The target is a helix-turn-helix transcriptional regulator from the Vibrio harveyi group, possibly seen here as a single domain; proteins of this family typically bind DNA and control transcription. The binder is an antibody Fv, one heavy-chain and one light-chain variable domain. Its site is mostly helical, a surface dotted with glutamates, with leucines between them and a few arginines and lysines close by. Every structure and every binding effect described here comes from computation, and none has been measured at the bench.

Target sequence: MLENYPQKTILDFVSMEEMQSLFGSRRSIYDQIQDGRLPKPLNPYGNRRMWPKSEILELQRAILLGYTKPQIKELVVELTAKRKELAESLVSPQEQKTELAK
Starting binder, heavy chain and light chain: VH: EVQLQQSGAELVKPGASVKLSCKASGYTFTRYYMHWVKQRPGRGLEWIGRILPSAGLTKYNLKFKSKATLTVDKPSSTAYMQLSSLTSEDSAVYYCARSGFFYYDAMDYWGQGTTLTVSS VL: QAVVTQESALTTSPGETVTLTCRSSTGALILLAYINWVQEKPRHLFTGLIGGTSNRVPGVPARFSGSLIGNKAALTITGAQTEDEAIYFCALGVFLVTVFGGGTKLTVL

Modelled complex:
Amino acid sequence: MLENYPQKTILDFVSMEEMQSLFGSRRSIYDQIQDGRLPKPLNPYGNRRMWPKSEILELQRAILLGYTKPQIKELVVELTAKRKELAESLVSPQEQKTELAK
Amino acid sequence: EVQLQQSGAELVKPGASVKLSCKASGYTFTRYYMHWVKQRPGRGLEWIGRILPSAGLTKYNLKFKSKATLTVDKPSSTAYMQLSSLTSEDSAVYYCARSGFFYYDAMDYWGQGTTLTVSS
Amino acid sequence: QAVVTQESALTTSPGETVTLTCRSSTGALILLAYINWVQEKPRHLFTGLIGGTSNRVPGVPARFSGSLIGNKAALTITGAQTEDEAIYFCALGVFLVTVFGGGTKLTVL
Repeated sequence: MLENYPQKTILDFVSMEEMQSLFGSRRSIYDQIQDGRLPKPLNPYGNRRMWPKSEILELQRAILLGYTKPQIKELVVELTAKRKELAESLVSPQEQKTELAK
Repeated sequence: EVQLQQSGAELVKPGASVKLSCKASGYTFTRYYMHWVKQRPGRGLEWIGRILPSAGLTKYNLKFKSKATLTVDKPSSTAYMQLSSLTSEDSAVYYCARSGFFYYDAMDYWGQGTTLTVSS
Repeated sequence: QAVVTQESALTTSPGETVTLTCRSSTGALILLAYINWVQEKPRHLFTGLIGGTSNRVPGVPARFSGSLIGNKAALTITGAQTEDEAIYFCALGVFLVTVFGGGTKLTVL
């Protein structure tokens, strides 16, 4: 039976340069990462540090809605925890189905 | 076919605890949030909380934080909600519902509900 | 702190267009929040209709649509049918929690 896994995938990433326009200097971004207010970058194309666009959009929305600093940190933990499942959704829907075959 | 099968009706005494279950099938359990919702007649729906099954991360409605405990068993694709220190205010129908990870994802599939009656 | 308000009841007739609304006590939050619409039919039959304010769940009839109208979220049923008689809840996702509205009982006569 075909799995009902969503067809939604993360296709875009936000670069360090784009992050600087949104969140401040390179140093400030690393400070925010260490403080837990930004997620750690991924390295999806070798030597470039990038973030899933979906995560950055959620953070921008949270900022516009007025989340407190503790709420932002909580959101970052949740976004990071979802990364494994999101990465596996990029492999193929067929591989996702065979995972349950054990 | 996506299904959320909830455990049967419960009749319990005040002060006791109960553990309700929600068994998921037809999809990859770890790739969706599981939500729990309370319904009392004439009082609409109250969101209790959600759990991210892959990591066990929970978020609770503050009203329910000392009442409900959400857990999962990944091998059996089953979500649980334990309700403690039961009172008559806890008598309700309880639902599980799933949602995807993105902001545009709906609570698309719901369980059939479990009726909990707390009687003195 | 958001309070989510819906009409308590609405009546329509088969073939008519009806719009249910959902508003937050903090008005503008509805524009940025995650809005869901859920249908409850008799015997506790719950079905998700709309996520992300306007994204119809696969399999939901095309007569259901979600939108923003002013500072309210709206569920529009274009060409209501007798089987659409139900209670409709909106849910607002904000501040890491979900808040349901009181529900609108739709009668189709």

Residues are numbered sequentially along each chain, not by an antibody scheme. In the starting model, the heavy chain covers the acidic side of the site. Arg31 in CDR-H1 forms salt bridges with target Glu85 and Glu88, while in CDR-H2 Arg50 pairs with target Glu78 and Lys59 with target Glu74. Phe101 and Phe102 in CDR-H3 sit against a greasier patch that includes target Leu86. The light chain covers the other end: Tyr34 in CDR-L1 meets target Glu58 and Arg61, and Val94, Phe95 and Leu96 in CDR-L3 lie along target Leu65 and Tyr67.

The first design pairs heavy-chain L57K with light-chain F95W. Should the binder carry both swaps, its affinity for the target is predicted to fall sharply. Leu57, in CDR-H2, rests on target Val77, and Phe95 lies against target Leu65 and Tyr67, with a backbone hydrogen bond to Tyr67. With Lys57 and Trp95 the model finds no reliable placement, so there are no new contacts to read. A charged lysine probably suits the spot beside Val77 poorly, but the pair cannot be separated. The starting binder remains the best design so far.

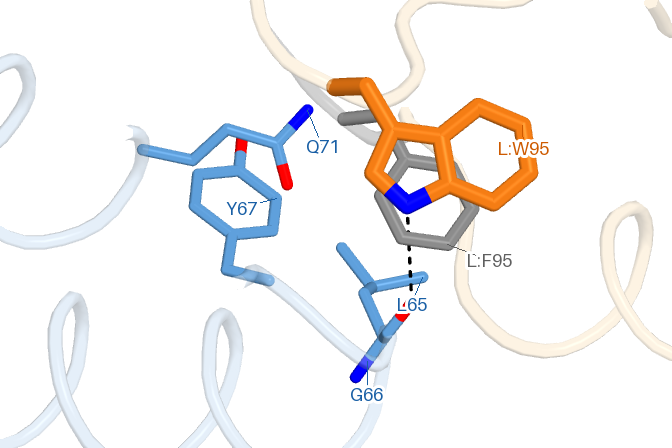
Light-chain F95W, with the old side chain in gray, the new one in orange and target Leu65, Gly66, Tyr67 and Gln71 in blue. In every panel, a dashed line is a polar contact in that particular model; the text follows the consensus of the predictions, so the two can differ.

Next come heavy-chain K59R and F102W. Together they render the binder less potent at binding the target, by prediction. Lys59 has a salt bridge with target Glu74; Arg59 instead hydrogen-bonds to the backbone of Glu74 and pairs with Glu78. Phe102 touches target Ile10, Ser54 and Leu86, and Trp102 keeps only the last two. The larger indole may fit this pocket less well, though either swap could be to blame. Neither is kept.

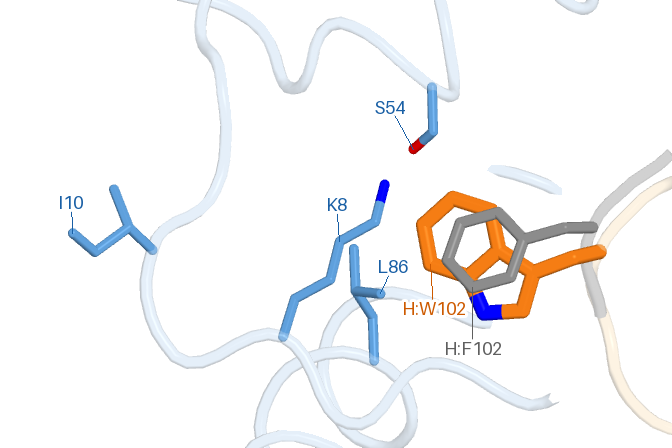
Heavy-chain F102W, drawn with target Lys8, Ile10, Ser54 and Leu86.

Light-chain Y34H is tried alone. Its predicted effect on binding is neutral. Tyr34 hydrogen-bonds to target Glu58 and lies against Arg61, and His34 does both as well. Histidine is smaller but still polar and aromatic, which probably explains the even result. The swap is not carried forward.

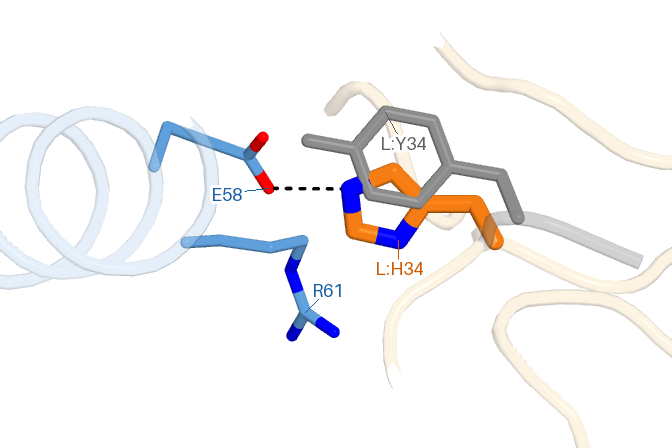
Light-chain Y34H, drawn with target Glu58 and Arg61.

The next design holds heavy-chain R31Q and Y103W. Should the binder carry them, its affinity for the target is expected to hold steady. Gln31 gives up the salt bridges to target Glu85 and Glu88 and rests on Ser89 instead. Tyr103, in CDR-H3, makes only a marginal contact with target Glu58, and Trp103 makes no lasting one. Phe101 also loses its contact with Leu86. On contacts alone one would expect a loss, so the level result goes unexplained. The best design so far is unchanged.

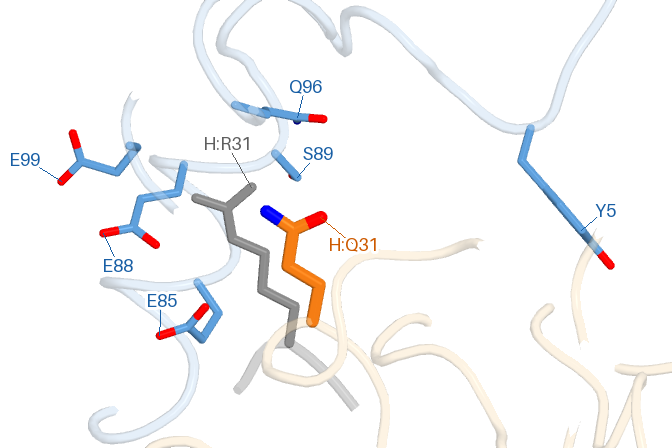
Heavy-chain R31Q, drawn with target Tyr5, Glu85, Glu88, Ser89, Gln96 and Glu99.

Heavy-chain R98N now joins light-chain Y34T. The pair renders the binder less potent at binding the target, according to the model. Residue 98, in CDR-H3, has no steady contact with the target before or after. Thr34 hydrogen-bonds to target Arg61 but loses both the bond to Glu58 and the packing on Arg61, probably because threonine is small and has no ring. Nearby, Ser54 gains a hydrogen bond to Glu85 as Thr30 loses one. Both swaps are dropped.

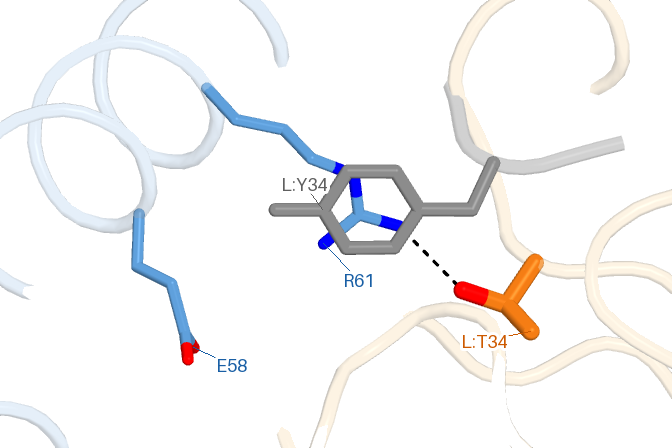
Light-chain Y34T, drawn with target Glu58 and Arg61.

Heavy-chain R31N and S54Y are introduced together. Their combined effect on binding is predicted to be detrimental. Ser54, in CDR-H2, lightly contacts target Glu85. Tyr54 does much more, reaching Lys84, Glu85 and Glu88, with a side-chain hydrogen bond to Glu88 and a backbone one to Glu85. Asn31, however, swaps two salt bridges for a single hydrogen bond to Ser89, and Thr30 loses its bond to Glu85. The lost charge pairing may outweigh the tyrosine's gains, but this design alone cannot show it. The best design so far stands.

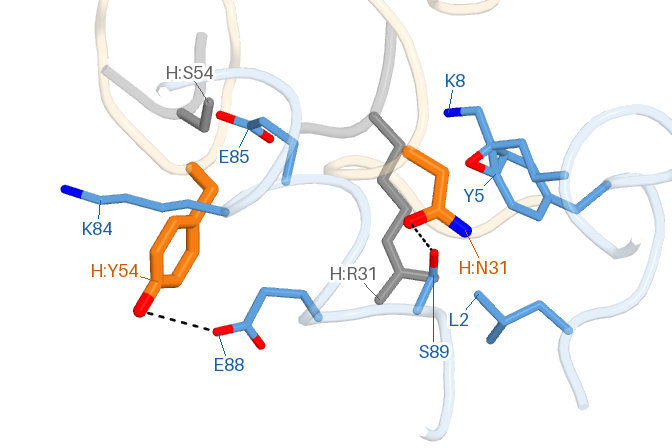
Heavy-chain R31N and S54Y, drawn with target Leu2, Tyr5, Lys8, Lys84, Glu85, Glu88 and Ser89.

Heavy-chain R31N is then tested by itself. Should the binder carry it, its affinity for the target is predicted to fall. Asn31 only grazes target Glu85 and loses Glu88 altogether, while Ser54 picks up a hydrogen bond to Glu85. Asparagine is short and uncharged, so it likely gives up both the reach and the charge of arginine. The swap is therefore unfavorable without Tyr54, which leaves the effect of Tyr54 itself open. Arg31 stays.

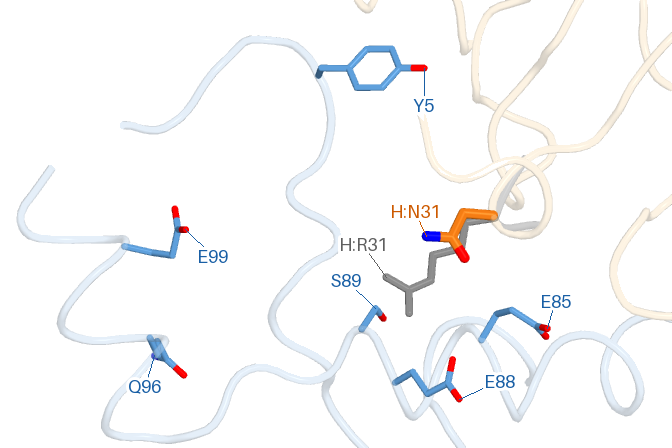
Heavy-chain R31N alone, drawn with target Tyr5, Glu85, Glu88, Ser89, Gln96 and Glu99.

Heavy-chain R50G and F102I follow. Together they render the binder far less potent at binding the target in the prediction. Arg50 holds a salt bridge with target Glu78, which glycine, having no side chain, cannot make. Ile102 replaces an aromatic ring that touches target Ile10, Ser54 and Leu86. No trustworthy pose emerges, and the loss cannot be divided between the two. Both original residues are retained.

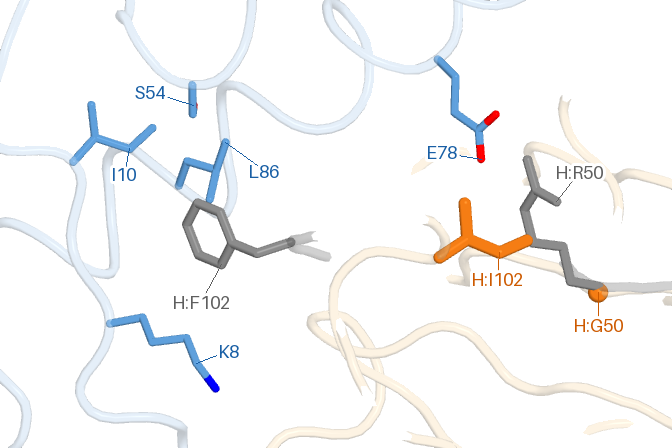
Heavy-chain F102I and R50G, with the variant laid onto the earlier design's pose, drawn with target Lys8, Ile10, Ser54, Glu78 and Leu86.

The next pair is heavy-chain Y27V and S54H. Its effect on binding is detrimental, again as a prediction. Residue 27, in CDR-H1, has no steady target contact in either form. His54 actually adds to what serine does, contacting target Lys84 and Glu85 and hydrogen-bonding to Glu85. The contacts therefore do not account for the drop. Neither swap is carried forward.

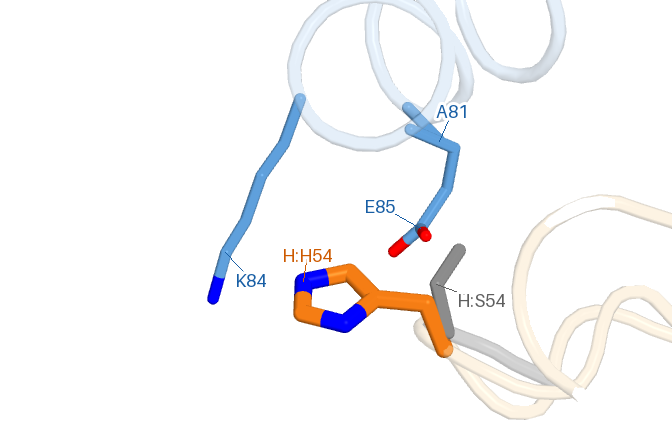
Heavy-chain S54H, with the old binder laid onto the new pose, drawn with target Ala81, Lys84 and Glu85.

Heavy-chain R98Y is combined with light-chain Y34W. Should the binder carry both, its affinity for the target is modelled to fall. Residue 98 still makes no steady contact. Trp34 keeps the packing on target Arg61 but loses the hydrogen bond to Glu58, and on the heavy chain Leu57 comes away from Val77. Tryptophan's bulk may be awkward here, though R98Y cannot be excluded as a cause. The best design so far does not change.

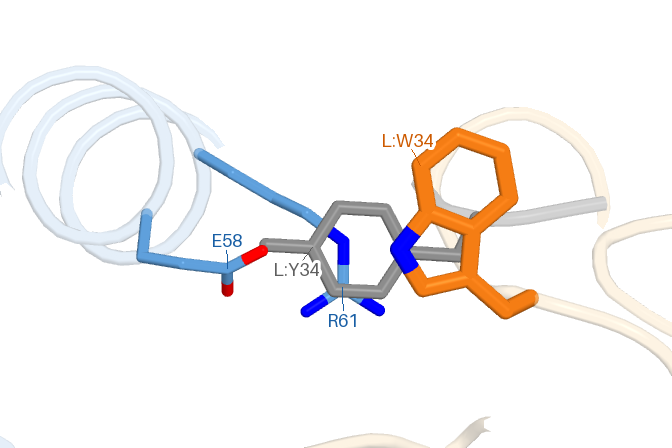
Light-chain Y34W, drawn with target Glu58 and Arg61.

Heavy-chain T30Y and light-chain Y34R come next. The two render the binder less potent at binding the target, by computed estimate. Tyr30 rests on target Glu85 and hydrogen-bonds to Glu88, and Arg34 forms a salt bridge with Glu58. But Arg34 also sits close to target Arg61, and that like charge probably costs something. Elsewhere Phe102 gains Glu58 and Leu79, while Leu52 loses Lys82, Ser54 loses Glu85, and Phe101 loses its backbone hydrogen bond to Lys82. Both swaps are set aside.

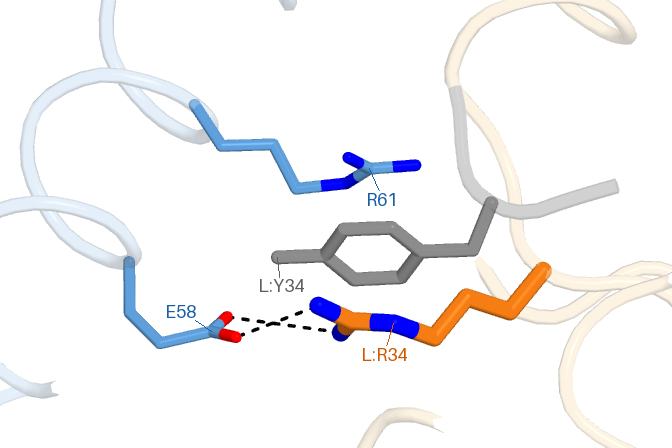
Light-chain Y34R, drawn with target Glu58 and Arg61.

Light-chain V94T is a single swap in CDR-L3. Its effect on binding is predicted to be favorable. Val94 rests on target Leu65, and Thr94, similar in size but more polar, does the same. The visible changes lie around it: heavy-chain Tyr103 gains a hydrogen bond to target Glu58, and Phe95 now reaches Glu74 and Leu75. Against that, Arg31 loses its packing on Glu88, Ser54 its contact with Glu85, and light-chain Leu29 its contact with Leu65. The shifted pose may be the source of the gain, but the contacts do not settle it. Thr94 is kept, and this becomes the best design so far.

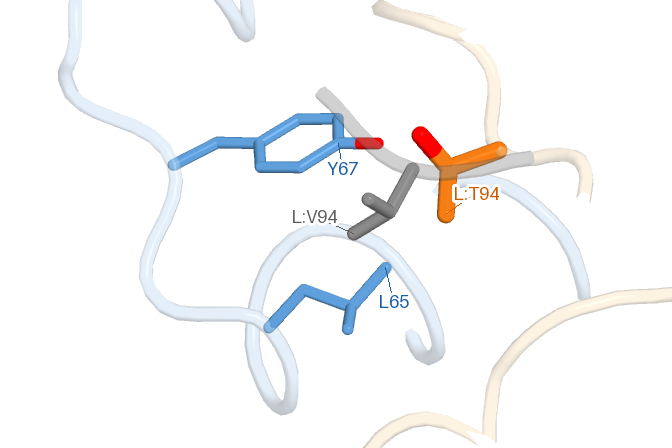
Light-chain V94T, drawn with target Leu65 and Tyr67.

On that background, light-chain F95I is tried. Should the binder carry it, its affinity for the target is predicted to drop steeply. Phe95 now packs on target Tyr67, Glu74, Leu75 and Glu78, with a backbone hydrogen bond to Tyr67. Ile95 keeps Tyr67 and Leu75 and adds Glu58, but loses the two other glutamates and the backbone bond. Heavy-chain Tyr103 also loses its hydrogen bond to Glu58. Isoleucine, smaller and without a ring, probably cannot cover the same surface. Phe95 stays.

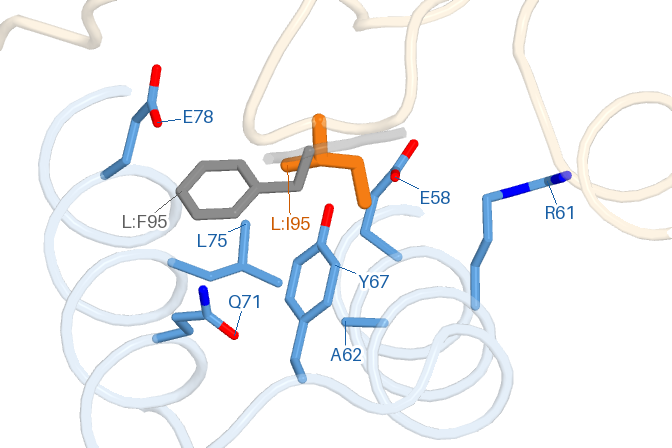
Light-chain F95I, drawn with target Glu58, Arg61, Ala62, Tyr67, Gln71, Leu75 and Glu78.

Heavy-chain F102Y is paired with light-chain F95A. The pair renders the binder neither more nor less potent at binding the target, as far as the model can tell. Ala95 keeps the backbone hydrogen bond to target Tyr67 but loses all the packing of the ring. Tyr102 moves from Ser54 to Leu86, and Tyr103 exchanges its bond to Glu58 for one to Glu78, also packing on Leu75 and Glu78. These heavy-chain contacts may offset what alanine gives up. Neither swap is adopted.

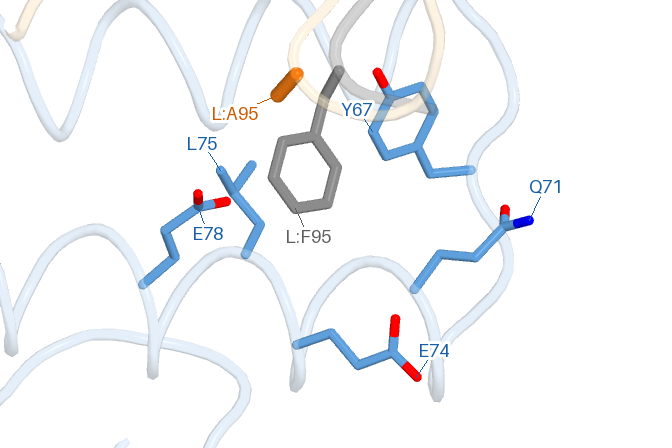
Light-chain F95A, drawn with target Tyr67, Gln71, Glu74, Leu75 and Glu78.

Heavy-chain Y27A goes in with light-chain Y34I. Their predicted effect on binding is neutral. Residue 27 remains free of steady target contact. In the current best design Tyr34 hydrogen-bonds to target Arg61 and packs on it; Ile34, which has no polar group, only brushes it. Tyr103 also loses its packing on Glu58. Why so much lost contact costs nothing is unclear. The best design so far is retained.

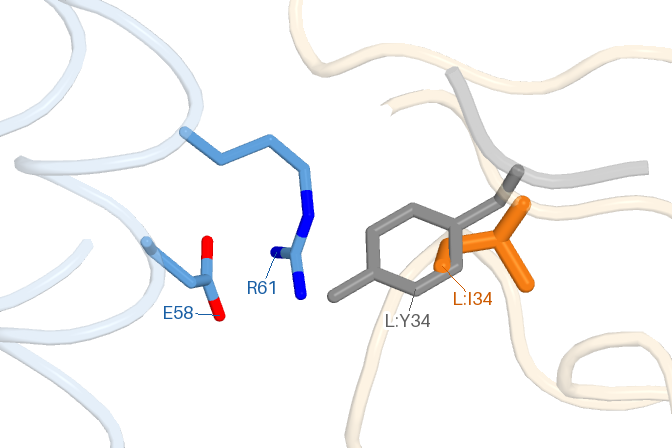
Light-chain Y34I, drawn with target Glu58 and Arg61.

Light-chain F95L returns to CDR-L3. Should the binder carry it, its affinity for the target is expected to fall a long way. Leucine replaces the ring that spans target Tyr67, Glu74, Leu75 and Glu78, and the model no longer gives a dependable pose. Leucine is greasy but not aromatic, and probably fills the space less well. Phe95 is kept.

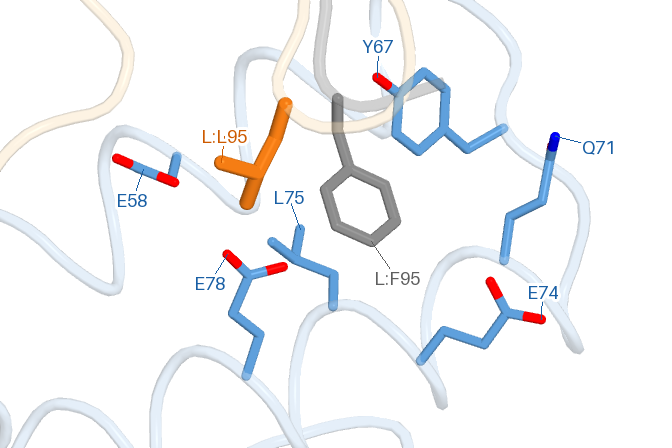
Light-chain F95L, drawn with target Glu58, Tyr67, Gln71, Glu74, Leu75 and Glu78.

Heavy-chain M107F is now combined with light-chain Y34H. Together they render the binder more potent at binding the target, in the prediction. Residue 107, in CDR-H3, touches nothing on the target steadily, before or after. His34 hydrogen-bonds to target Glu58 and still packs on Arg61. Arg31 gains Ser89, by packing and a hydrogen bond, and Tyr104 meets target Tyr5, while Tyr103 loses Glu58. Y34H was neutral alone on the starting binder, so Phe107 may help indirectly, but the changed background could matter too. Both swaps are carried forward in the new best design.

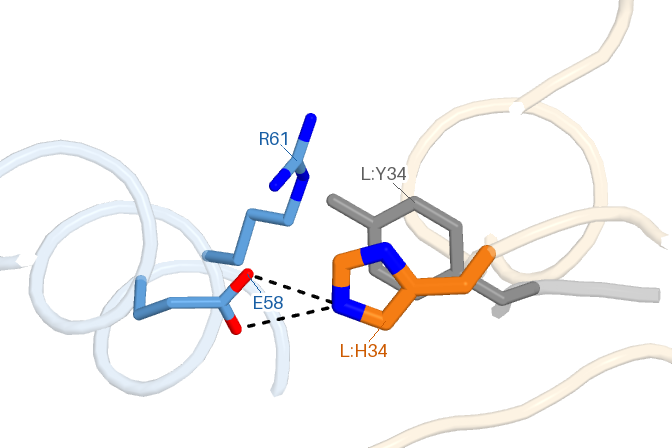
Light-chain Y34H, drawn with target Glu58 and Arg61.

Heavy-chain R31Y and F101L are added together. Their effect on binding is predicted to be favorable. Arg31 packs on target Glu85 and Ser89 and hydrogen-bonds to Ser89. Tyr31 spreads over Glu85, Glu88, Ser89 and Glu95 and hydrogen-bonds to Glu88, so its broad, polar ring probably makes up for the lost charge. Leu101 keeps the backbone hydrogen bond to Lys82 and the packing on Glu85 and Leu86, but no longer packs on Lys82. Phe102 gains Leu11, and Tyr103 gains Glu58 and Leu75; Thr30 loses its bond to Glu85, and Phe95 its backbone bond to Tyr67. The gain belongs to the pair, and both swaps are kept.

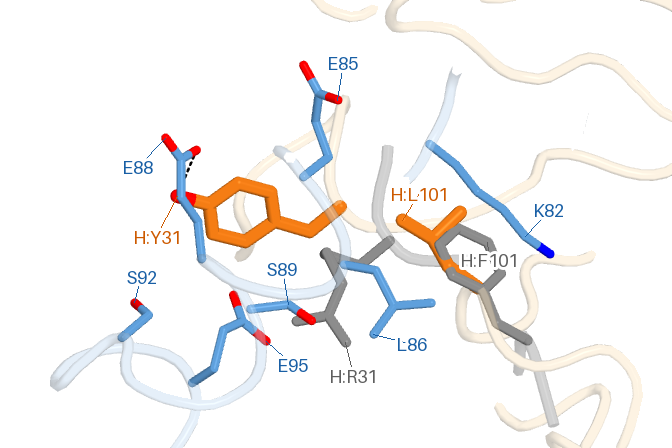
Heavy-chain R31Y and F101L, drawn with target Lys82, Glu85, Leu86, Glu88, Ser89, Ser92 and Glu95.

This last design is the overall best, predicted to bind far better than the starting binder. It carries heavy-chain R31Y, F101L and M107F with light-chain Y34H and V94T.

Final binder, heavy chain and light chain: VH: EVQLQQSGAELVKPGASVKLSCKASGYTFTYYYMHWVKQRPGRGLEWIGRILPSAGLTKYNLKFKSKATLTVDKPSSTAYMQLSSLTSEDSAVYYCARSGLFYYDAFDYWGQGTTLTVSS VL: QAVVTQESALTTSPGETVTLTCRSSTGALILLAHINWVQEKPRHLFTGLIGGTSNRVPGVPARFSGSLIGNKAALTITGAQTEDEAIYFCALGTFLVTVFGGGTKLTVL

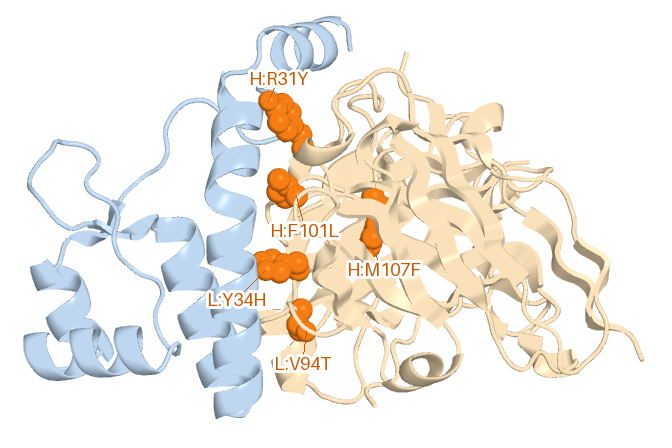
The whole final complex, with the target in pale blue, the binder in pale orange and the side chains that differ from the start as orange spheres.

What this target wants, as far as the predictions go, is a binder that answers its glutamates without neglecting the leucines between them. On the heavy chain, position 31 favors a side chain with reach. Tyrosine does well, though only alongside F101L, and asparagine is unfavorable even alone. Arg50 and Lys59 pair with target Glu78 and Glu74, and the predictions favor leaving them be, although both were changed only in company. Position 102 sits by Leu86 and appears to suit an aromatic residue: tyrosine held level in a pair, while tryptophan and isoleucine appeared in losing pairs. At position 54, larger side chains added contacts without any predicted benefit, again only in pairs.

On the light chain, Phe95 is the side chain to protect. Isoleucine and leucine each cost a great deal alone, and tryptophan was in a pair that failed badly. Alanine held level only beside F102Y, so the need for the ring may depend on its neighbors. Position 34, between target Glu58 and Arg61, favors a modest polar ring such as histidine or tyrosine; an added positive charge near Arg61 is best avoided, and threonine and tryptophan also sat in weaker pairs. Threonine at 94 is the clearest single gain. Finally, contact counts alone are a poor guide here: several designs gained contacts and were still predicted to bind less well.